# An antibody Fv on the surface of TATA-box-binding protein

The binder covers a patch of TATA-box-binding protein where a sheet meets neighboring loops and helices. The strands offer nonpolar side chains and a lysine, an adjoining loop presents proline and glycine, and charged residues line the rim. The structures are computed, and every verdict on binding is a prediction from scoring a modeled interface, not a measurement.

Target sequence: MLDPRTRPRVVNVVSTSDLVQRVSAKKMAAMPCCMYDEAVYGGRCGYIKTPGMQGRVTVFISGKMISVGARSVRASFGQLHEARLHLVRNGAAGDCKIRPVVRNIVATVDAGRNVPIDRISSRMPGAVYDPGSFPGMILKGLDSCSFLVFASGKMVIAGAKSPDELRRSSFDLLTRLNNAGA

Starting Fv: VH: EVQLVESGGGLVKPGGSLRLSCAASGFDFSSYWMHWVRQAPGKGLEWVGMIIPKYGFTKYNEKFKSRFTISLDNSKNTLYLQMGSLRAEDTAVYYCARYDYSGSTYYFDHWGQGTTVTVSS VL: DIVMTQSPDSLAVSLGERATISCKASQSVDHEGRSIMNWYQQKPGQPPKLLIYAASDLESGIPARFSGSGSGTDFTLTISSLEPEDFATYYCQQYHKHPYTFGQGTKLEIK

Backbone model:
Amino acid sequence: MLDPRTRPRVVNVVSTSDLVQRVSAKKMAAMPCCMYDEAVYGGRCGYIKTPGMQGRVTVFISGKMISVGARSVRASFGQLHEARLHLVRNGAAGDCKIRPVVRNIVATVDAGRNVPIDRISSRMPGAVYDPGSFPGMILKGLDSCSFLVFASGKMVIAGAKSPDELRRSSFDLLTRLNNAGA
Amino acid sequence: EVQLVESGGGLVKPGGSLRLSCAASGFDFSSYWMHWVRQAPGKGLEWVGMIIPKYGFTKYNEKFKSRFTISLDNSKNTLYLQMGSLRAEDTAVYYCARYDYSGSTYYFDHWGQGTTVTVSS
Amino acid sequence: DIVMTQSPDSLAVSLGERATISCKASQSVDHEGRSIMNWYQQKPGQPPKLLIYAASDLESGIPARFSGSGSGTDFTLTISSLEPEDFATYYCQQYHKHPYTFGQGTKLEIK
């Protein structure tokens, strides 16, 4: 029996923000901690990774930014704020404020044992399981969340837009698995 | 506002092929699972299959599996049904429907207007 | 496959009267105290519209004159006092197991 209160481990947060201005490709090409190459993605974006970042920030010439690879919402928003500051300090963008938005939280849960997904998938309404195509069982969760459950006991929760959504979805997943005899 | 708009229906001869489209707007396409459901003239509803847009996973009613393919284009927020080897019994209105989970159960909370496929010589 | 069988196939009822539609599943659609089945309304030339989910839960925006009841294999949709917009075809559907299946429909007509 799985403890429904087991905390999922966040492995990736995707967040976005908009500088609401164009960003200088010339300045990005010259900046430290920024990779910009017009041969890559048609020259439409650069990648910022400073030493303090867990992941990186993609900056589009349009002013759109995407933060990936952070393991918390706070760190993900921190990456966007640091990228903004870096761009401003190096003259690639004018001074501005940003409003970061969480787009996706991915987290894992490990049961610590094998899970008999062949047997439990037949007991779970709406489960998608086709091991010839994908080794895991897929469940639709609350709000924007989906769940992947593997025979190894590894589980992935994706699509949450906040830590609270993630917590509720994790509780829902583990409760449903217990009820199906996991 | 959630909208689902099907298109691409028409008259086709037996053995022919047709691709239906379902354009989605007003919601995050990747957050919902999408289904195709059909209705033959004067008949009830029949589930065709589904896709999970985030992963591209499909599942079909076995009676259609060899002839129908569900796919998507996330950049256009559009769902497709490719139908091949069409038969007279495939004549129907084809609906796309949004699948949601709430209250510990599942349902189709939004449907498109449907597009009509007629298979006739 | 789970076969959903509705009765009657058609029903003629006067405005203001009560209508009752039955749906029987070939095997239980219950899971952990919930019935994994829904009711839809479909008017001519329109797509289906969700009325009731989980056998008895009313969808947001659906009038209170609609109600659902039952469990296991036997389910009922009730319209307590018919209004002109209620003349339509009604379908039950199960999501308990793939393939998802619908009842054959019950046509509700003005008497």

Binder residues are marked HC (heavy chain) or LC (light chain), and unmarked residues belong to the target. Numbering runs sequentially along each chain.

At the start, HC W33 and CDR-H2 lie over the strands around I138. HC D100 and HC D28 form salt bridges with K140 and K161, respectively, while HC Y106, LC H31 and LC I36 gather around P125.

## The P125 loop and K140

The first mutant, LC Y95->R, replaces a CDR-L3 tyrosine that grazes P125 and G126. It is far inferior to the start by the score. The binder can no longer be placed with confidence, which suggests that this position tolerates a positive charge poorly.

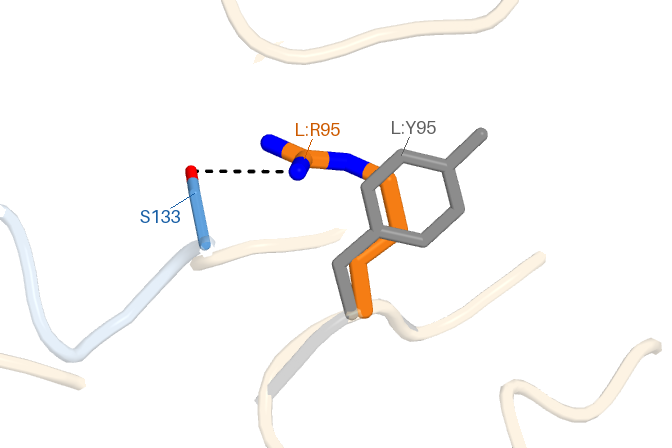
LC Y95->R near S133, with the old binder laid onto the new pose, the old side chain gray, the new one orange and the target residue blue. Each close-up shows one of several predicted models, with close polar atoms joined by dashes; the text goes by what most predictions agree on, which may be fewer bonds.

LC H96->M changes the neighboring histidine, which just reaches P125. The score rates it about level with the start, and it is not kept. Methionine lies against R123 and P125, but the HC D28 salt bridge to K161 disappears, so gains and losses may cancel.

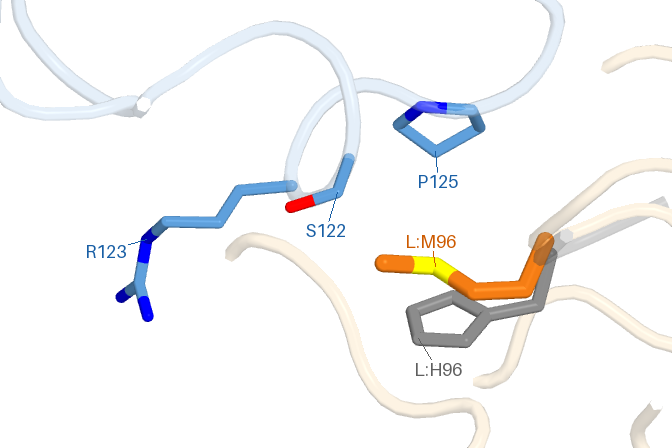
LC H96->M beside S122, R123 and P125.

LC Y95->M returns to the tyrosine at the edge of P125 and G126. By the score this mutant is far superior, and it becomes the best design so far. Methionine only brushes P125, and LC E32 gains a hydrogen bond to N179. These contacts hardly explain so large a change, though a flexible, neutral side chain may let the binder's loops settle better.

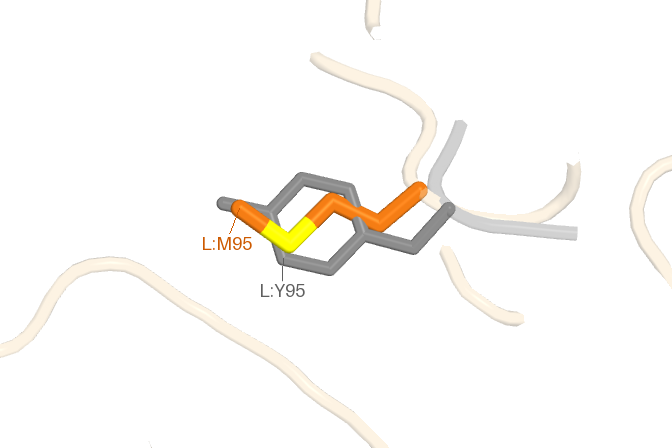
LC Y95->M, with no target residue close enough to draw.

HC Y99->T shortens a CDR-H3 residue whose ring rests on K140. The mutant is far inferior by the score to the best design so far. Threonine scarcely reaches the lysine, and HC Y101 loses its packing and hydrogen bond with D172. Other residues pick up contacts with K140, but apparently cannot replace the ring's support.

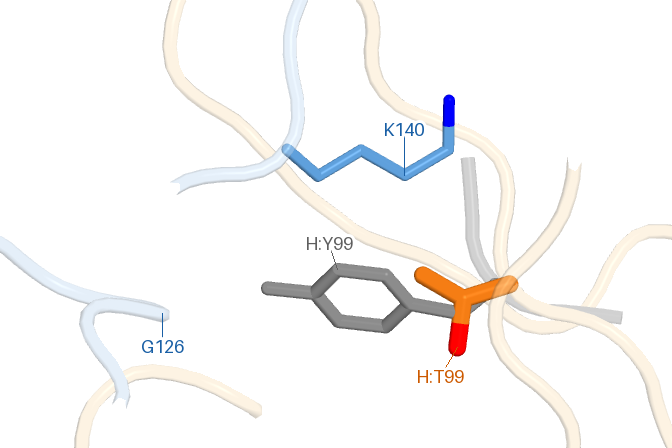
HC Y99->T with G126 and K140.

## The sheet and the rim

In CDR-H2, HC Y55->F removes the hydroxyl from a ring lying on I138 and L148. The result is superior by the score and is carried forward. Phenylalanine keeps both contacts and adds S146 and A158, while LC H98 settles against G126. This largely nonpolar patch probably suits a ring with no hydroxyl to strip of water.

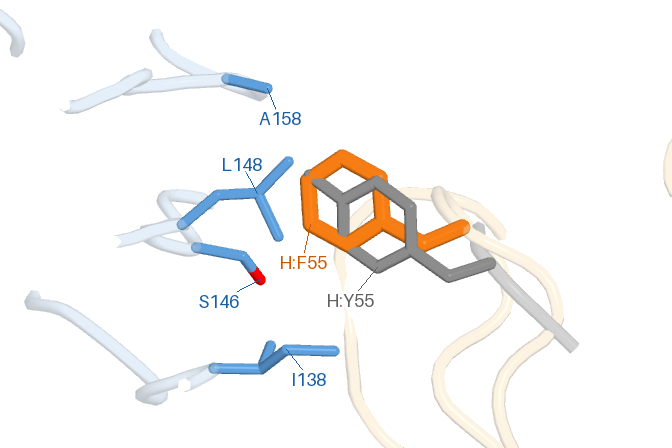
HC Y55->F among I138, S146, L148 and A158.

LC E32->Y replaces a CDR-L1 glutamate that touches N179, on a helix at the rim, and hydrogen-bonds to it. Against the best design so far, it is far inferior by the score. No reliable pose emerges, so the cause is uncertain: the added bulk, the lost carboxylate or both may matter.

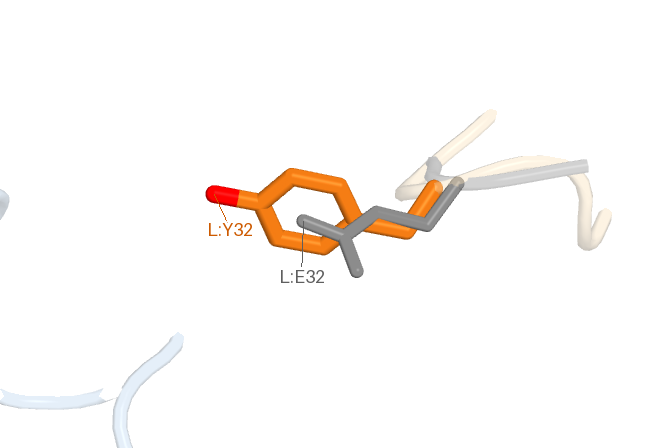
LC E32->Y, with the old binder laid onto the new pose and no target residue close enough to draw.

The next mutant pairs LC H31->Q with LC H96->Y. The first histidine sits against P125, and the second skims P125 and G126. The score is essentially unchanged, and neither mutation is retained. Both new side chains contact P125, and glutamine hydrogen-bonds to the R123 backbone. Losses elsewhere, including a hydrogen bond from HC S31 to K161, may offset these gains.

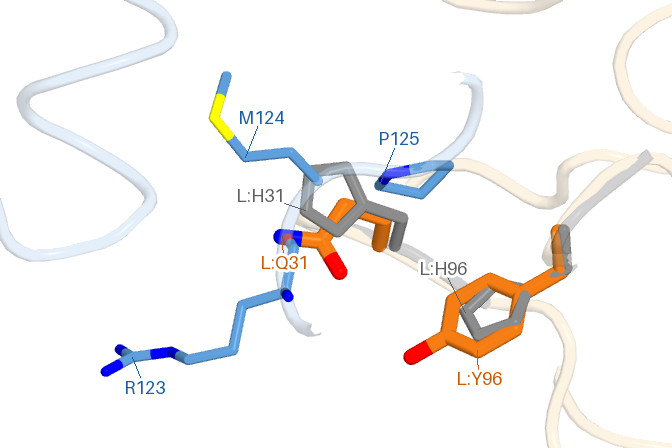
LC H31->Q and LC H96->Y with R123, M124 and P125.

HC K54->I and HC F57->Y come together in CDR-H2, where the lysine lightly touches N104, A158 and G159 and the phenylalanine lies against F134 and I138. Superior by the score, this mutant becomes the best design so far. Isoleucine packs against A158. Tyrosine preserves the old ring's contacts, adds V128 and hydrogen-bonds to D130, which also gains a salt bridge from HC K59. Closer nonpolar packing and a hydroxyl with a polar partner could both help, but their contributions cannot be separated.

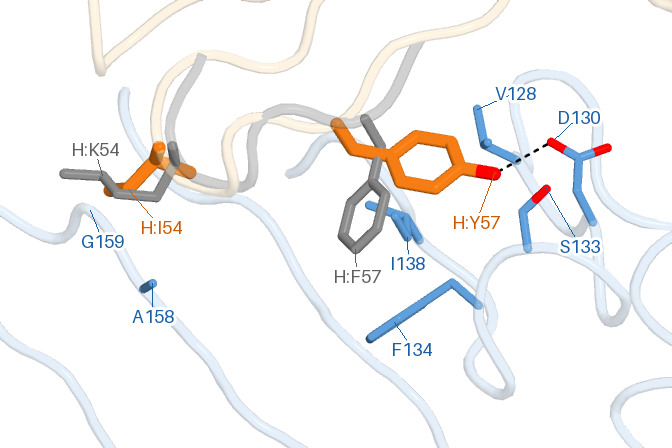
HC K54->I and HC F57->Y with V128, D130, F134, I138 and A158.

## CDR-H1 and the surrounding loops

HC S31->Y enlarges a serine that sits against S144, while LC H98->S shrinks a histidine in glancing contact with G126, A127 and V128. The pair is far inferior by the score. The binder adopts a different pose, with HC Y31 on A158 and a hydrogen bond between the backbones of LC S98 and target G132. Crowding at the former serine is plausible, although either mutation could drive the shift.

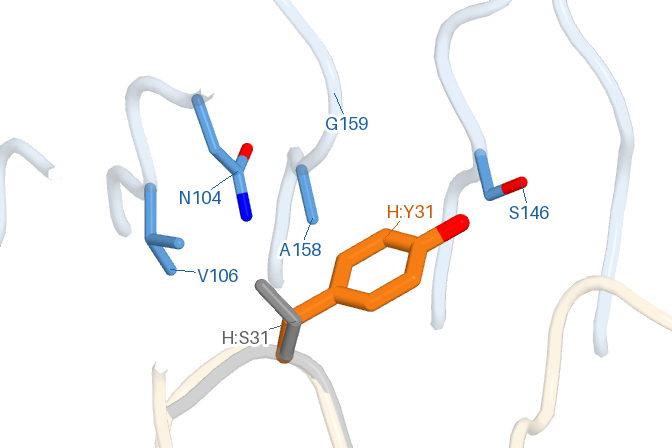
HC S31->Y near N104, S146, A158 and G159, with the old binder laid onto the new pose.

HC Y32->Q and HC W33->I remove adjacent rings. The tyrosine only grazes K140, whereas the tryptophan spans V128, I138, L139 and K140 and hydrogen-bonds to S146. By the score, the mutant is inferior to the best design so far. The pose changes, leaving glutamine without a lasting target contact and isoleucine against F134. Loss of the broad indole is a likely cause, though this pair does not isolate it.

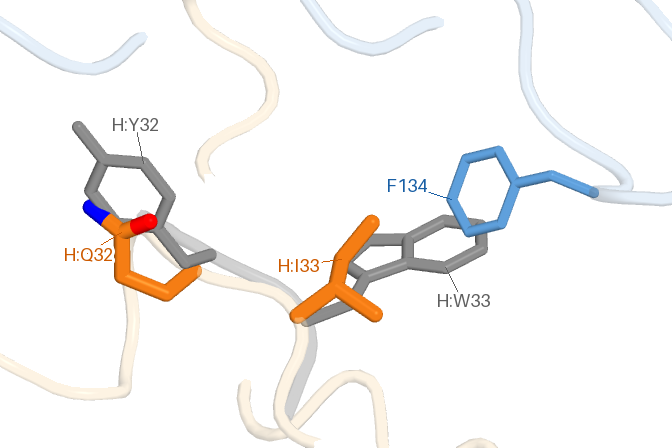
HC Y32->Q and HC W33->I with F134, the old binder laid onto the new pose.

Another mutant combines LC H31->Y and LC H98->Y. LC H31 contacts P125 and hydrogen-bonds to the R123 backbone, while LC H98 brushes G126, A127 and V128. This combination is superior by the score, and both mutations are kept. LC Y31 gives up the hydrogen bond but covers M124 and P125. LC Y98 lies on G126 and V128 and hydrogen-bonds to the G126 backbone, and LC K97 gains a hydrogen bond to the S122 backbone. Together, the larger rings seem to fit this loop better, where glycine leaves the main chain accessible.

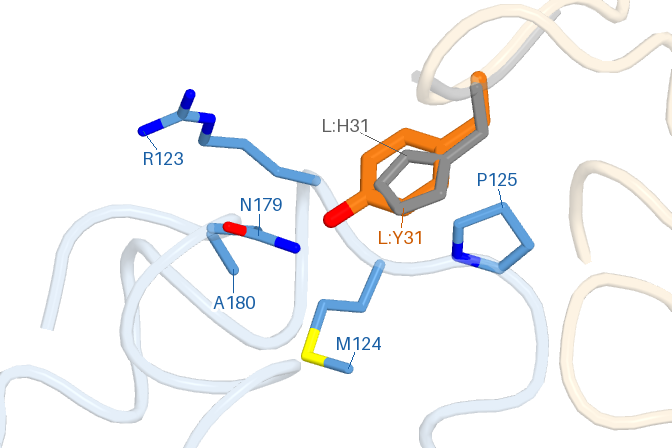
LC H31->Y with R123, M124, P125, N179 and A180.

LC H96->M is tried again in this new setting, where the histidine still only skims P125. The mutant is comparable by the score and is set aside. Methionine packs against P125, but HC D100 loses its salt bridge to K140 and HC Y106 its hydrogen bond to the P125 backbone. Again, contacts appear to be traded without net benefit.

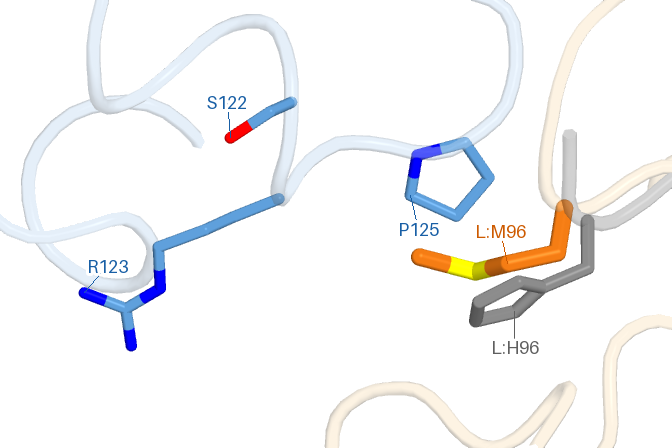
LC H96->M near S122, R123 and P125.

HC W33->N changes only the tryptophan that covers V128, I138, L139 and K140 and hydrogen-bonds to S146. It is inferior by the score. Asparagine makes just faint contact with K140 and S146. The same HC D100 and HC Y106 bonds vanish as in the preceding mutant, which held level, so the missing indole is the likelier explanation.

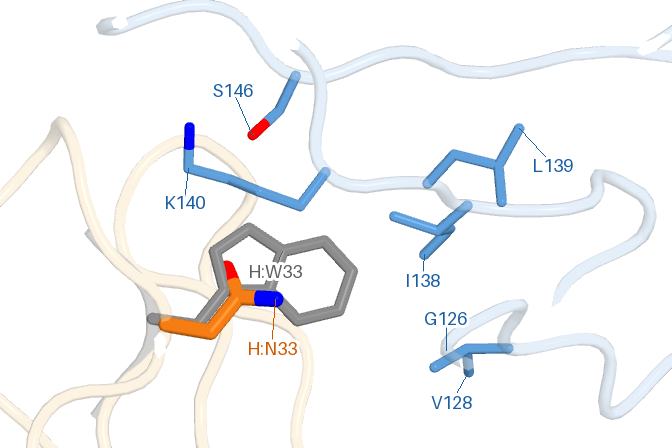
HC W33->N with V128, I138, L139, K140 and S146.

HC I52->F enlarges a residue resting on I138, and LC K97->T removes the lysine that hydrogen-bonds to the S122 backbone. The score ranks this mutant far inferior to the best design so far. Phenylalanine reaches I138 and S146, but HC F55 loses I138, HC S31 loses its hydrogen bonds to K140 and S144, and threonine finds no steady partner. Crowding over the sheet, the lost lysine bond or both may be responsible.

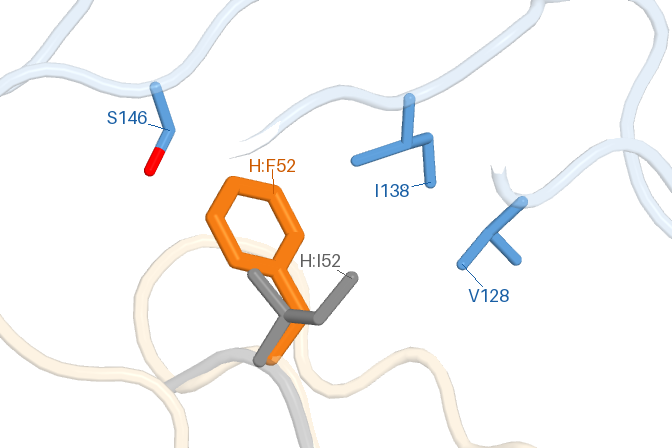
HC I52->F with V128, I138 and S146.

## The whole interface

The best design overall carries HC K54->I, HC Y55->F, HC F57->Y, LC H31->Y, LC Y95->M and LC H98->Y. It is far superior to the start by the score, and its interface is predicted with confidence.

Its sequence: VH: EVQLVESGGGLVKPGGSLRLSCAASGFDFSSYWMHWVRQAPGKGLEWVGMIIPIFGYTKYNEKFKSRFTISLDNSKNTLYLQMGSLRAEDTAVYYCARYDYSGSTYYFDHWGQGTTVTVSS VL: DIVMTQSPDSLAVSLGERATISCKASQSVDYEGRSIMNWYQQKPGQPPKLLIYAASDLESGIPARFSGSGSGTDFTLTISSLEPEDFATYYCQQMHKYPYTFGQGTKLEIK

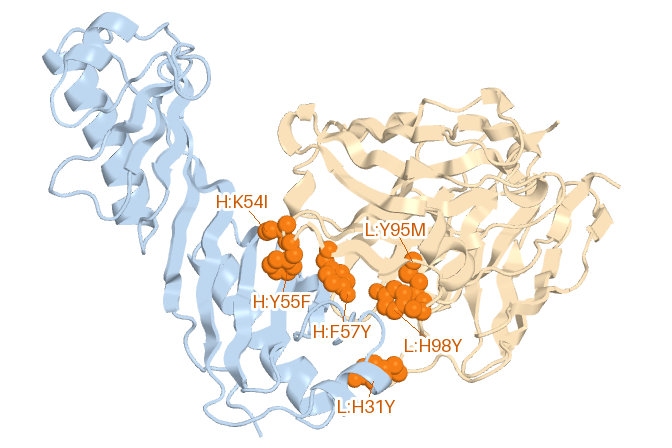
The final complex, with the target pale blue, the binder pale orange and side chains that differ from the start as orange spheres.

The predictions favor aromatic and nonpolar cover for the sheet around I138: tryptophan at HC 33 and phenylalanine at HC 55, accompanied by isoleucines at HC 52 and HC 54. Tyrosines appear to suit places where a ring can pack and also hydrogen-bond, as at HC 57 with D130, LC 98 with G126, and HC 101 and HC 106 with R176. Around P125, the favored design has tyrosine at LC 31 and methionine at LC 95, while changes at LC 96 bring no evident gain. Complementary charges complete the modeled interface, with HC D28, HC D100 and HC K59 facing K161, K140 and D130.

The predictions argue against arginine at LC 95, tyrosine at LC 32, and smaller side chains in place of HC W33 or HC Y99. On the weaker evidence of paired mutations, they also discourage enlarging HC S31 or HC I52 and shortening the side chains at LC 97 or LC 98.